Q: The target is a helix-turn-helix transcriptional regulator from an uncultured Sutterella species, possibly a single domain of it: MNMLRKSPTTTKPKAAPKNEKYVTPKEAAEILSVSVRTIWNWAADPRKKQAGFPTAIRLSKSVTRFPRSEIQAFAEAMRAA

The starting binder is an antibody Fv: VH: QVQLVQSGAEVKKPGSSVKVSCKASGGTIRSYLISWVRQAPGQGLEWMGWIYLKYNMINYAQKFQGRVIITADESSNTAYMELNSLKSEDTAVYYCAKGLYDSESSSYYDGKGASQIWGQGTMVTVSS VL: DIVLTQTPLSLPVSLGDQASISCRSSQSLVEGLAANNLHWYLQKPGQSPKLLIYKVSNRASGVPDRFSGSGSGTDFTLKISRVEAEDLGVYFCSQNSPSLTITFGAGTKLELK

The predicted pose of the binder on its target:
Amino acid sequence: MNMLRKSPTTTKPKAAPKNEKYVTPKEAAEILSVSVRTIWNWAADPRKKQAGFPTAIRLSKSVTRFPRSEIQAFAEAMRAA
Amino acid sequence: QVQLVQSGAEVKKPGSSVKVSCKASGGTIRSYLISWVRQAPGQGLEWMGWIYLKYNMINYAQKFQGRVIITADESSNTAYMELNSLKSEDTAVYYCAKGLYDSESSSYYDGKGASQIWGQGTMVTVSS
Amino acid sequence: DIVLTQTPLSLPVSLGDQASISCRSSQSLVEGLAANNLHWYLQKPGQSPKLLIYKVSNRASGVPDRFSGSGSGTDFTLKISRVEAEDLGVYFCSQNSPSLTITFGAGTKLELK
């Protein structure tokens, strides 16, 4: 068992954003039209990560950000789905 | 005219894998959210997952996590669904379907692009 | 996951009757950009599902105006004002949750008495 080569590790390739900008949880909530509490719940909920919700980036113990491009992609999926 | 044409019926043994293809024409699969849905004989519809290649997003139903692999190949304009470790309960017709929007190049999201197209279905029979 | 409960599961009708099918969501569908992403499909025997109504109340291209959809939040309804023979089959509701998972109701079989 070559473990094989789990294609799943490549089924969600991370685009390497060249000039990525970041948003706060409040800004993400505005973009997605949800409450900030919903953003925090999604960031902590494994089921939302399965649905492709962006992984939070902790810049410090009290500072959290999300890649803007990933939040915008999630918004597009919400509209497209 | 967007069309989705799926690969032909398959008969499989338990423990094996199946890979169903879904070729798009009349548009570019990169701009589609492609869902995979199955229907066991006499049963309802069961969502398996989707891929949205434009945004590099893939989402699997929890029931199938770890057994299903959804991919797409932009050069062949084809999406694929692979289901591993087959069981008799996996006997079903497998459908691919294009999501409601076609977000082609101009980022135009009005209702004119809001249509859903289903493939013809692929019967997969798993017999012990 | 969000559960969609359809009622009734079987709906016997005579041609010309009005028919009404309910879809109830276990969670409200009003938050986020995926709000009211509740859709209705018809599947005739031996065929792929066909989209009838998207986003609660919008008829898909080619769908007759005798089909209408309504609702919000947790309660959604599909109505057929005058059932024709071509309308017989199984109706499914579906939704895309804010978590971007898709679920279907169990289906309602519209059939002749």

Where do they meet?

A: At a mostly helical site. The heavy chain lies along the target's last helix, from Ala73 to Ala80, while light-chain loops reach target Leu32, Trp42, Lys48, Phe74, Met78 and the terminal Ala81. Numbering is sequential along each chain. All structures and outcomes here are computed predictions, unconfirmed by experiment.

Q: Each trial is compared with the best design so far, the parent sequence. What does phenylalanine in place of heavy Tyr52 do?

A: It ranks about the same, so tyrosine stays. The tyrosine rests against target Ala77 and Ala80. The variant cannot be placed reliably, but the tie suggests that the hydroxyl adds little.

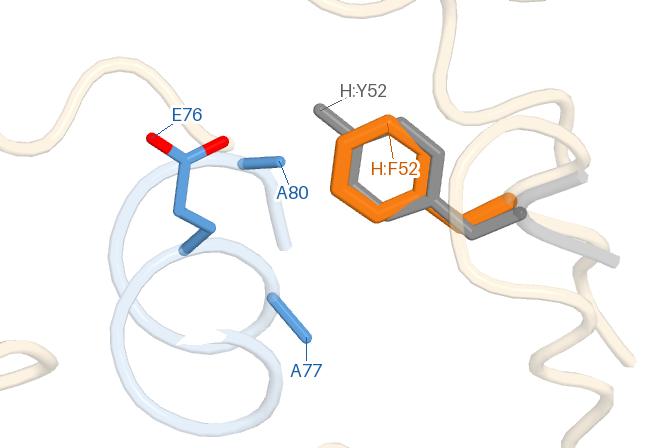
Phenylalanine in place of heavy Tyr52, with the old side chain gray, the new one orange, and target Glu76, Ala77 and Ala80 blue. Throughout, dashed lines are the polar contacts of just the one model drawn; the description keeps to bonds found in a majority of the models.

Q: What about serine in place of heavy Tyr55, with alanine in place of light Asn96?

A: The pair ranks worse and is dropped. Heavy Tyr55 lies against target Ala73 and Glu76, and light Asn96 hydrogen-bonds to the backbone of target Ala81. Smaller side chains may forfeit those contacts, but the new pose is uncertain and neither substitution can be blamed alone.

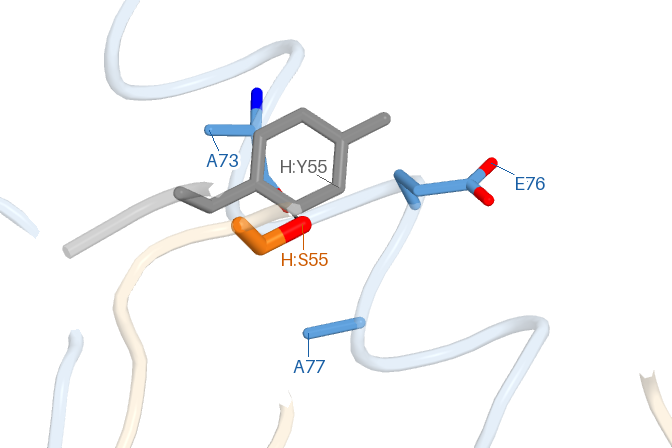
Serine in place of heavy Tyr55, beside target Ala73, Glu76 and Ala77.

Q: And histidine in place of heavy Tyr55?

A: The modelled interaction gets stronger, and this becomes the parent sequence. Histidine keeps the contacts with target Ala73 and Glu76 and adds a hydrogen bond to the glutamate. That same glutamate gains a hydrogen bond from heavy Tyr52 and a salt bridge with heavy Lys54, so the compact polar ring seems to let the loop gather around it.

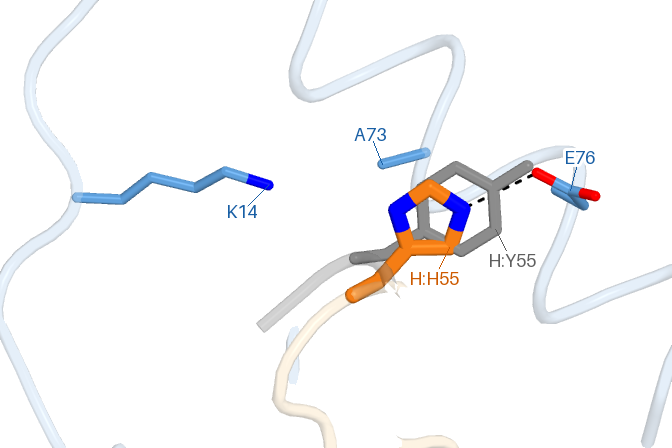
Histidine in place of heavy Tyr55, with target Lys14, Ala73 and Glu76.

Q: How does lysine in place of heavy Tyr52 fare?

A: It ranks far worse and is discarded. Tyrosine bonds to target Glu76 and covers Ala77 and Ala80. Lysine might pair with the glutamate, but a flexible, charged chain is probably a poor cover for alanines. There is no dependable pose to check this against.

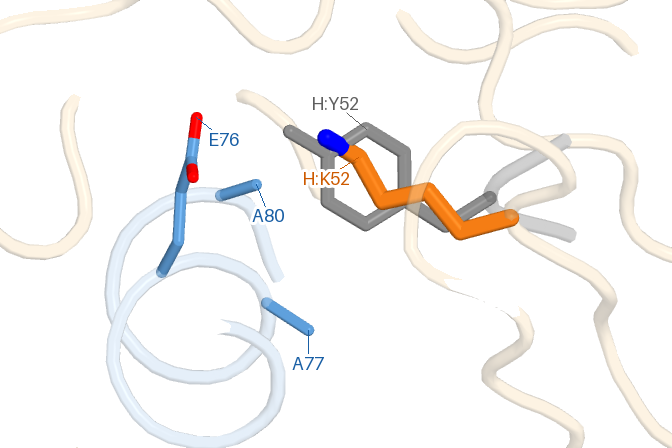
Lysine in place of heavy Tyr52, near target Glu76, Ala77 and Ala80.

Q: What about aspartate in place of heavy Leu33, plus valine in place of heavy Tyr52?

A: This is expected to be a much weaker binder, and the parent sequence stands. Heavy Leu33 touches target Ala80 and Ala81, next to the patch under heavy Tyr52. A charge on that nonpolar surface could hurt, as could losing the ring, though the variant's placement is unresolved.

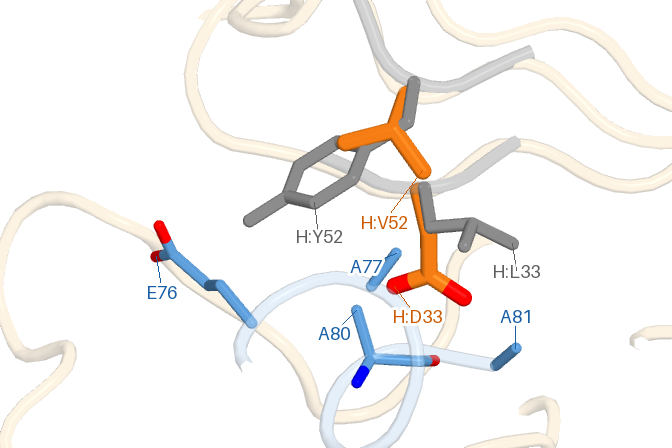
Aspartate in place of heavy Leu33 and valine in place of heavy Tyr52, laid onto the earlier pose beside target Glu76, Ala77, Ala80 and Ala81.

Q: And phenylalanine in place of heavy Tyr52, with proline in place of light Asn96?

A: That ranks far better, and both are carried forward. Each gives up a hydrogen bond, yet phenylalanine still meets target Glu76 and Ala77, and proline still meets Ala81. New hydrogen bonds join the backbones of heavy Leu100 and target Ala80, and link light Asn37 to the backbone of target Met78. Proline's rigidity may settle its loop into a shape that suits the helix end.

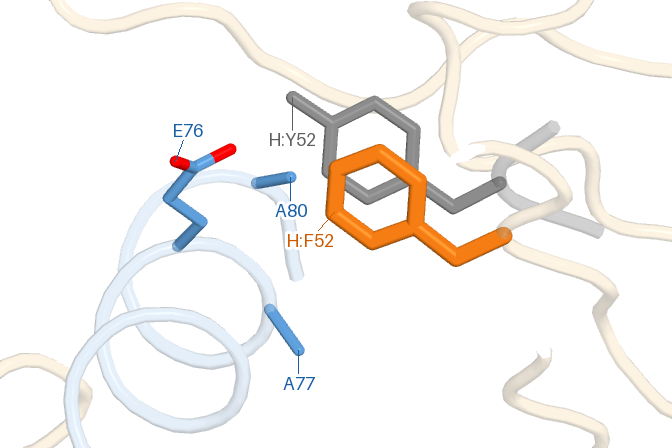
Phenylalanine in place of heavy Tyr52, with target Glu76, Ala77 and Ala80.

Q: What happens with tyrosine back in place of heavy Phe52?

A: The ranking holds level, and phenylalanine stays. The hydrogen bond to target Glu76 returns without evident benefit, so the ring appears to be what counts. This also points to light Pro96 as the source of the previous gain.

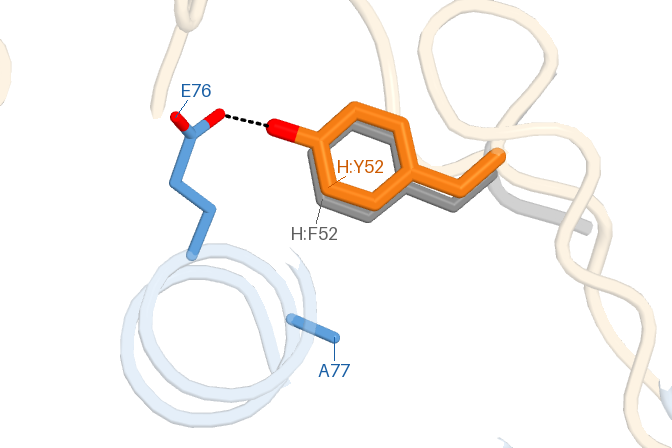
Tyrosine in place of heavy Phe52, beside target Glu76 and Ala77.

Q: What about tryptophan in place of heavy Leu100?

A: The modelled interaction is essentially unchanged, so leucine remains. Leucine contacts target Ala80 and shares a backbone hydrogen bond with it, whereas tryptophan only grazes Arg79, Ala80 and Ala81. Heavy Tyr101 picks up contact with target Ala80, perhaps compensating.

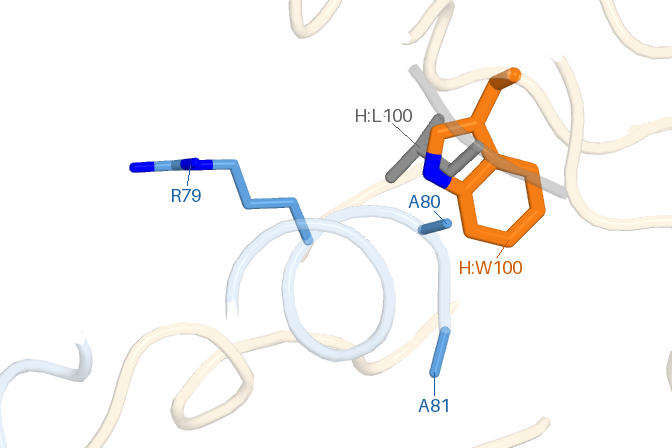
Tryptophan in place of heavy Leu100, near target Arg79, Ala80 and Ala81.

Q: And glutamate in place of both heavy Tyr109 and light Ala35?

A: The pair ranks better and joins the parent sequence. Neither position has steady contact with the target before or after, so direct contacts do not explain it. The pose shifts: heavy Asn59 hydrogen-bonds to target Gln50, and heavy Tyr108 to the backbone of target Arg79, while heavy Leu100 and light Glu31 lose their bonds to the target's backbone. Added negative charge might suit this lysine- and arginine-rich target from a distance.

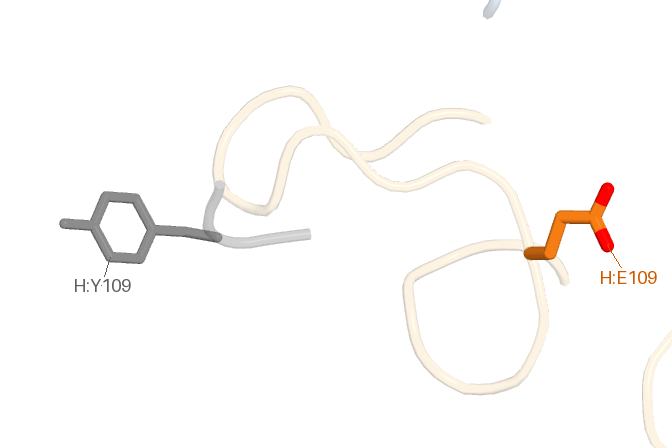
Glutamate in place of heavy Tyr109, with the old binder laid onto the new pose and no target residue close enough to draw.

Q: What does phenylalanine in place of light Leu33 do?

A: The modelled interaction gets weaker, so leucine is retained. It nestles among target Leu32, Ala75, Met78 and Arg79, with a backbone hydrogen bond to Leu32. Phenylalanine keeps only the Met78 contact in a shifted pose, and light Ala34 and Asn37 lose their hold on that methionine. The ring is probably too bulky for this spot.

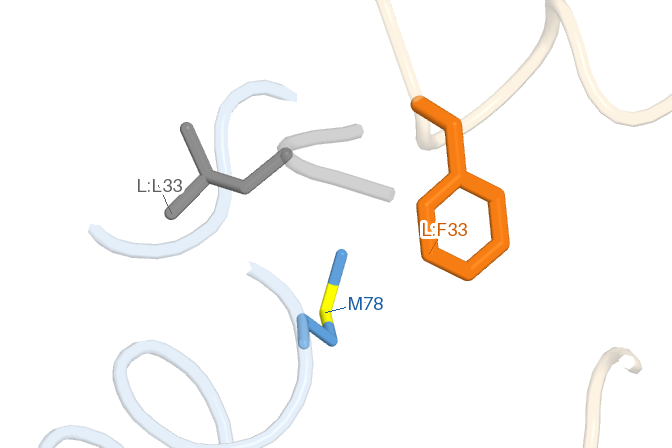
Phenylalanine in place of light Leu33, beside target Met78, with the old binder laid onto the new pose.

Q: How about tyrosine in place of heavy Ile58?

A: It ranks level with the parent sequence and is not kept. Isoleucine has no lasting target contact, and tyrosine merely brushes target Gln50, apparently too lightly to matter.

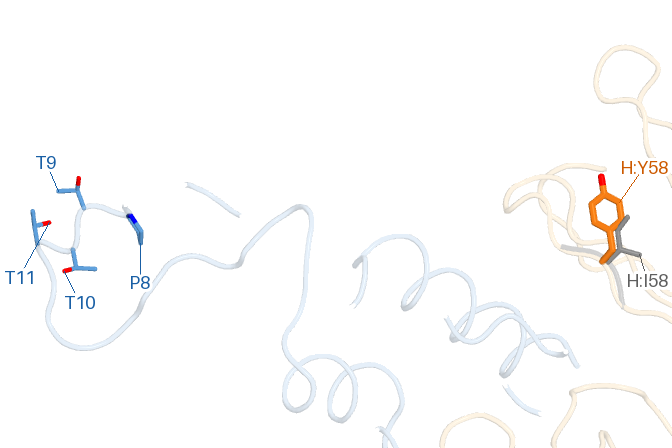
Tyrosine in place of heavy Ile58, with target Pro8, Thr9, Thr10 and Thr11.

Q: And tyrosine in place of heavy His55, with glycine in place of heavy Ser103?

A: A much weaker binder is expected, and both are dropped. Tyrosine still lies against target Ala73 and Glu76 but lacks histidine's hydrogen bond, and the bonds from heavy Asn59 and Tyr108 also disappear. Heavy residue 103 hardly reaches target Glu76 either way. This fits the earlier preference for histidine, although glycine could also loosen its own loop.

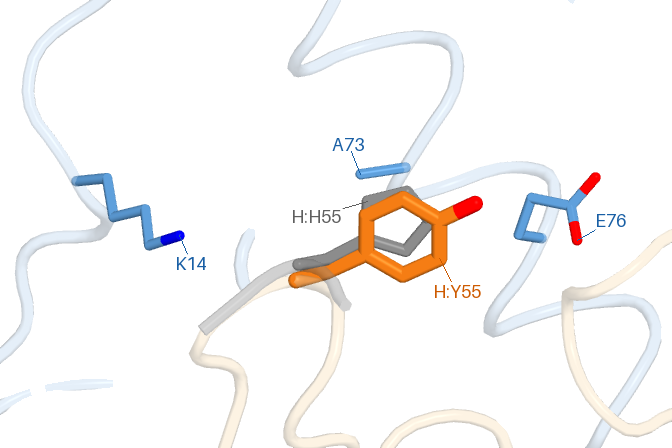
Tyrosine in place of heavy His55, near target Lys14, Ala73 and Glu76.

Q: What about proline in place of light Ser99?

A: It ranks worse, so serine stays. Serine sits against target Arg47 and Gln50, while proline, in a shifted pose, meets Trp42, Lys48, Ala51 and Phe74. Heavy Met57 leaves target Ala77, heavy Asn59 trades its bond to target Gln50 for one to the Ala51 backbone, and light Pro96 leaves target Ala81. The new contacts seem not to repay those losses.

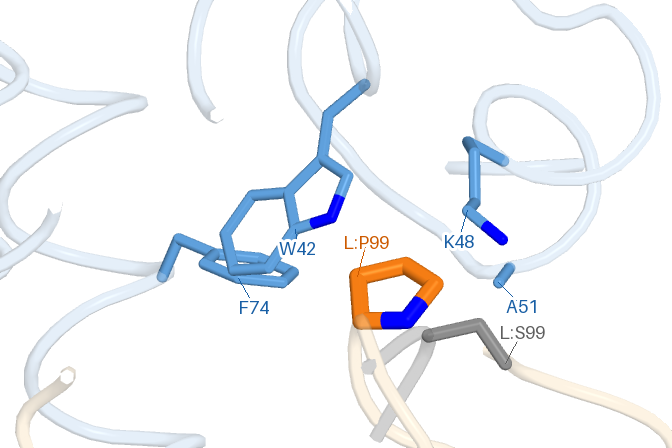
Proline in place of light Ser99, with target Trp42, Lys48, Ala51 and Phe74 and the old binder laid onto the new pose.

Q: How does aspartate in place of heavy His55 fare?

A: The modelled interaction gets much weaker, and histidine remains. No trustworthy pose emerges, but aspartate would put a negative charge where histidine bonds to target Glu76, making repulsion a likely cause.

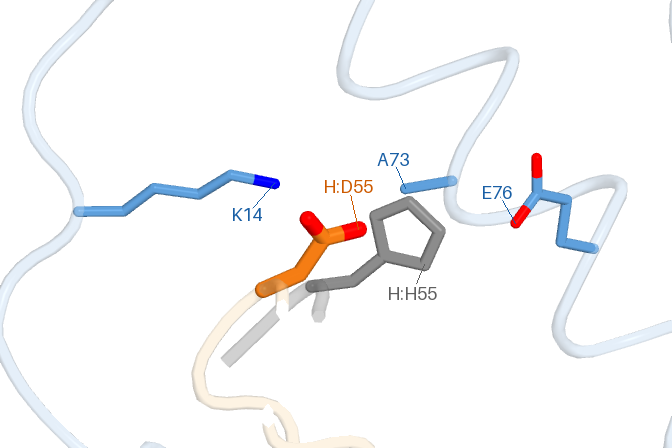
Aspartate in place of heavy His55, laid onto the earlier pose near target Lys14, Ala73 and Glu76.

Q: And isoleucine in place of light Leu33, with alanine in place of light Leu100?

A: This trial ranks far worse, and neither is kept. Isoleucine preserves the contacts of light Leu33. Light Leu100, however, spans target Ala51, Phe74, Ala77, Met78 and Ala81, and alanine only skims the last two as the pose shifts. Lost hydrophobic packing is the likelier cause, though neither substitution is tested alone.

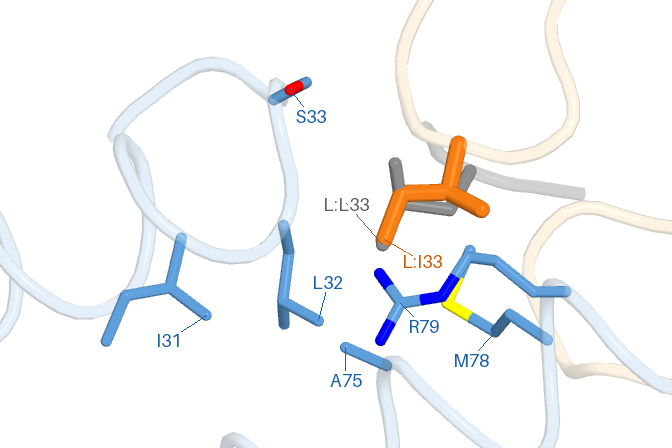
Isoleucine in place of light Leu33, among target Ile31, Leu32, Ser33, Ala75, Met78 and Arg79.

Q: Which design is best overall?

A: The one with heavy Phe52, His55 and Glu109, and light Glu35 and Pro96. It ranks far better than the start, and its predicted interface is moderately confident.

Its sequence is: VH: QVQLVQSGAEVKKPGSSVKVSCKASGGTIRSYLISWVRQAPGQGLEWMGWIFLKHNMINYAQKFQGRVIITADESSNTAYMELNSLKSEDTAVYYCAKGLYDSESSSYEDGKGASQIWGQGTMVTVSS VL: DIVLTQTPLSLPVSLGDQASISCRSSQSLVEGLAENNLHWYLQKPGQSPKLLIYKVSNRASGVPDRFSGSGSGTDFTLKISRVEAEDLGVYFCSQPSPSLTITFGAGTKLELK

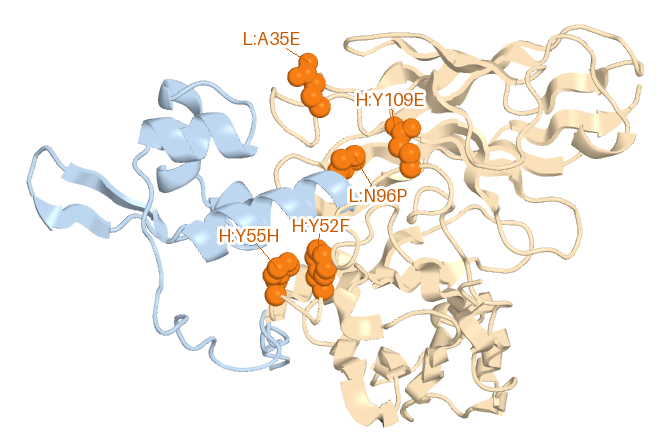
The final complex, with the target pale blue, the binder pale orange and the side chains that differ from the start as orange spheres.

Q: So what does this target want from a binder?

A: The predictions favor nonpolar cover along its last helix, with a polar partner for target Glu76. That means phenylalanine or tyrosine at heavy 52, histidine at heavy 55, leucines at light 33 and probably light 100 around target Met78, and proline at light 96 against target Ala81. Glutamates at heavy 109 and light 35 are favored as a pair, for uncertain reasons.

The predictions disfavor lysine at heavy 52, aspartate at heavy 55, phenylalanine at light 33 and proline at light 99. Paired substitutions also caution, less firmly, against aspartate at heavy 33 and against shrinking heavy 52 or light 100.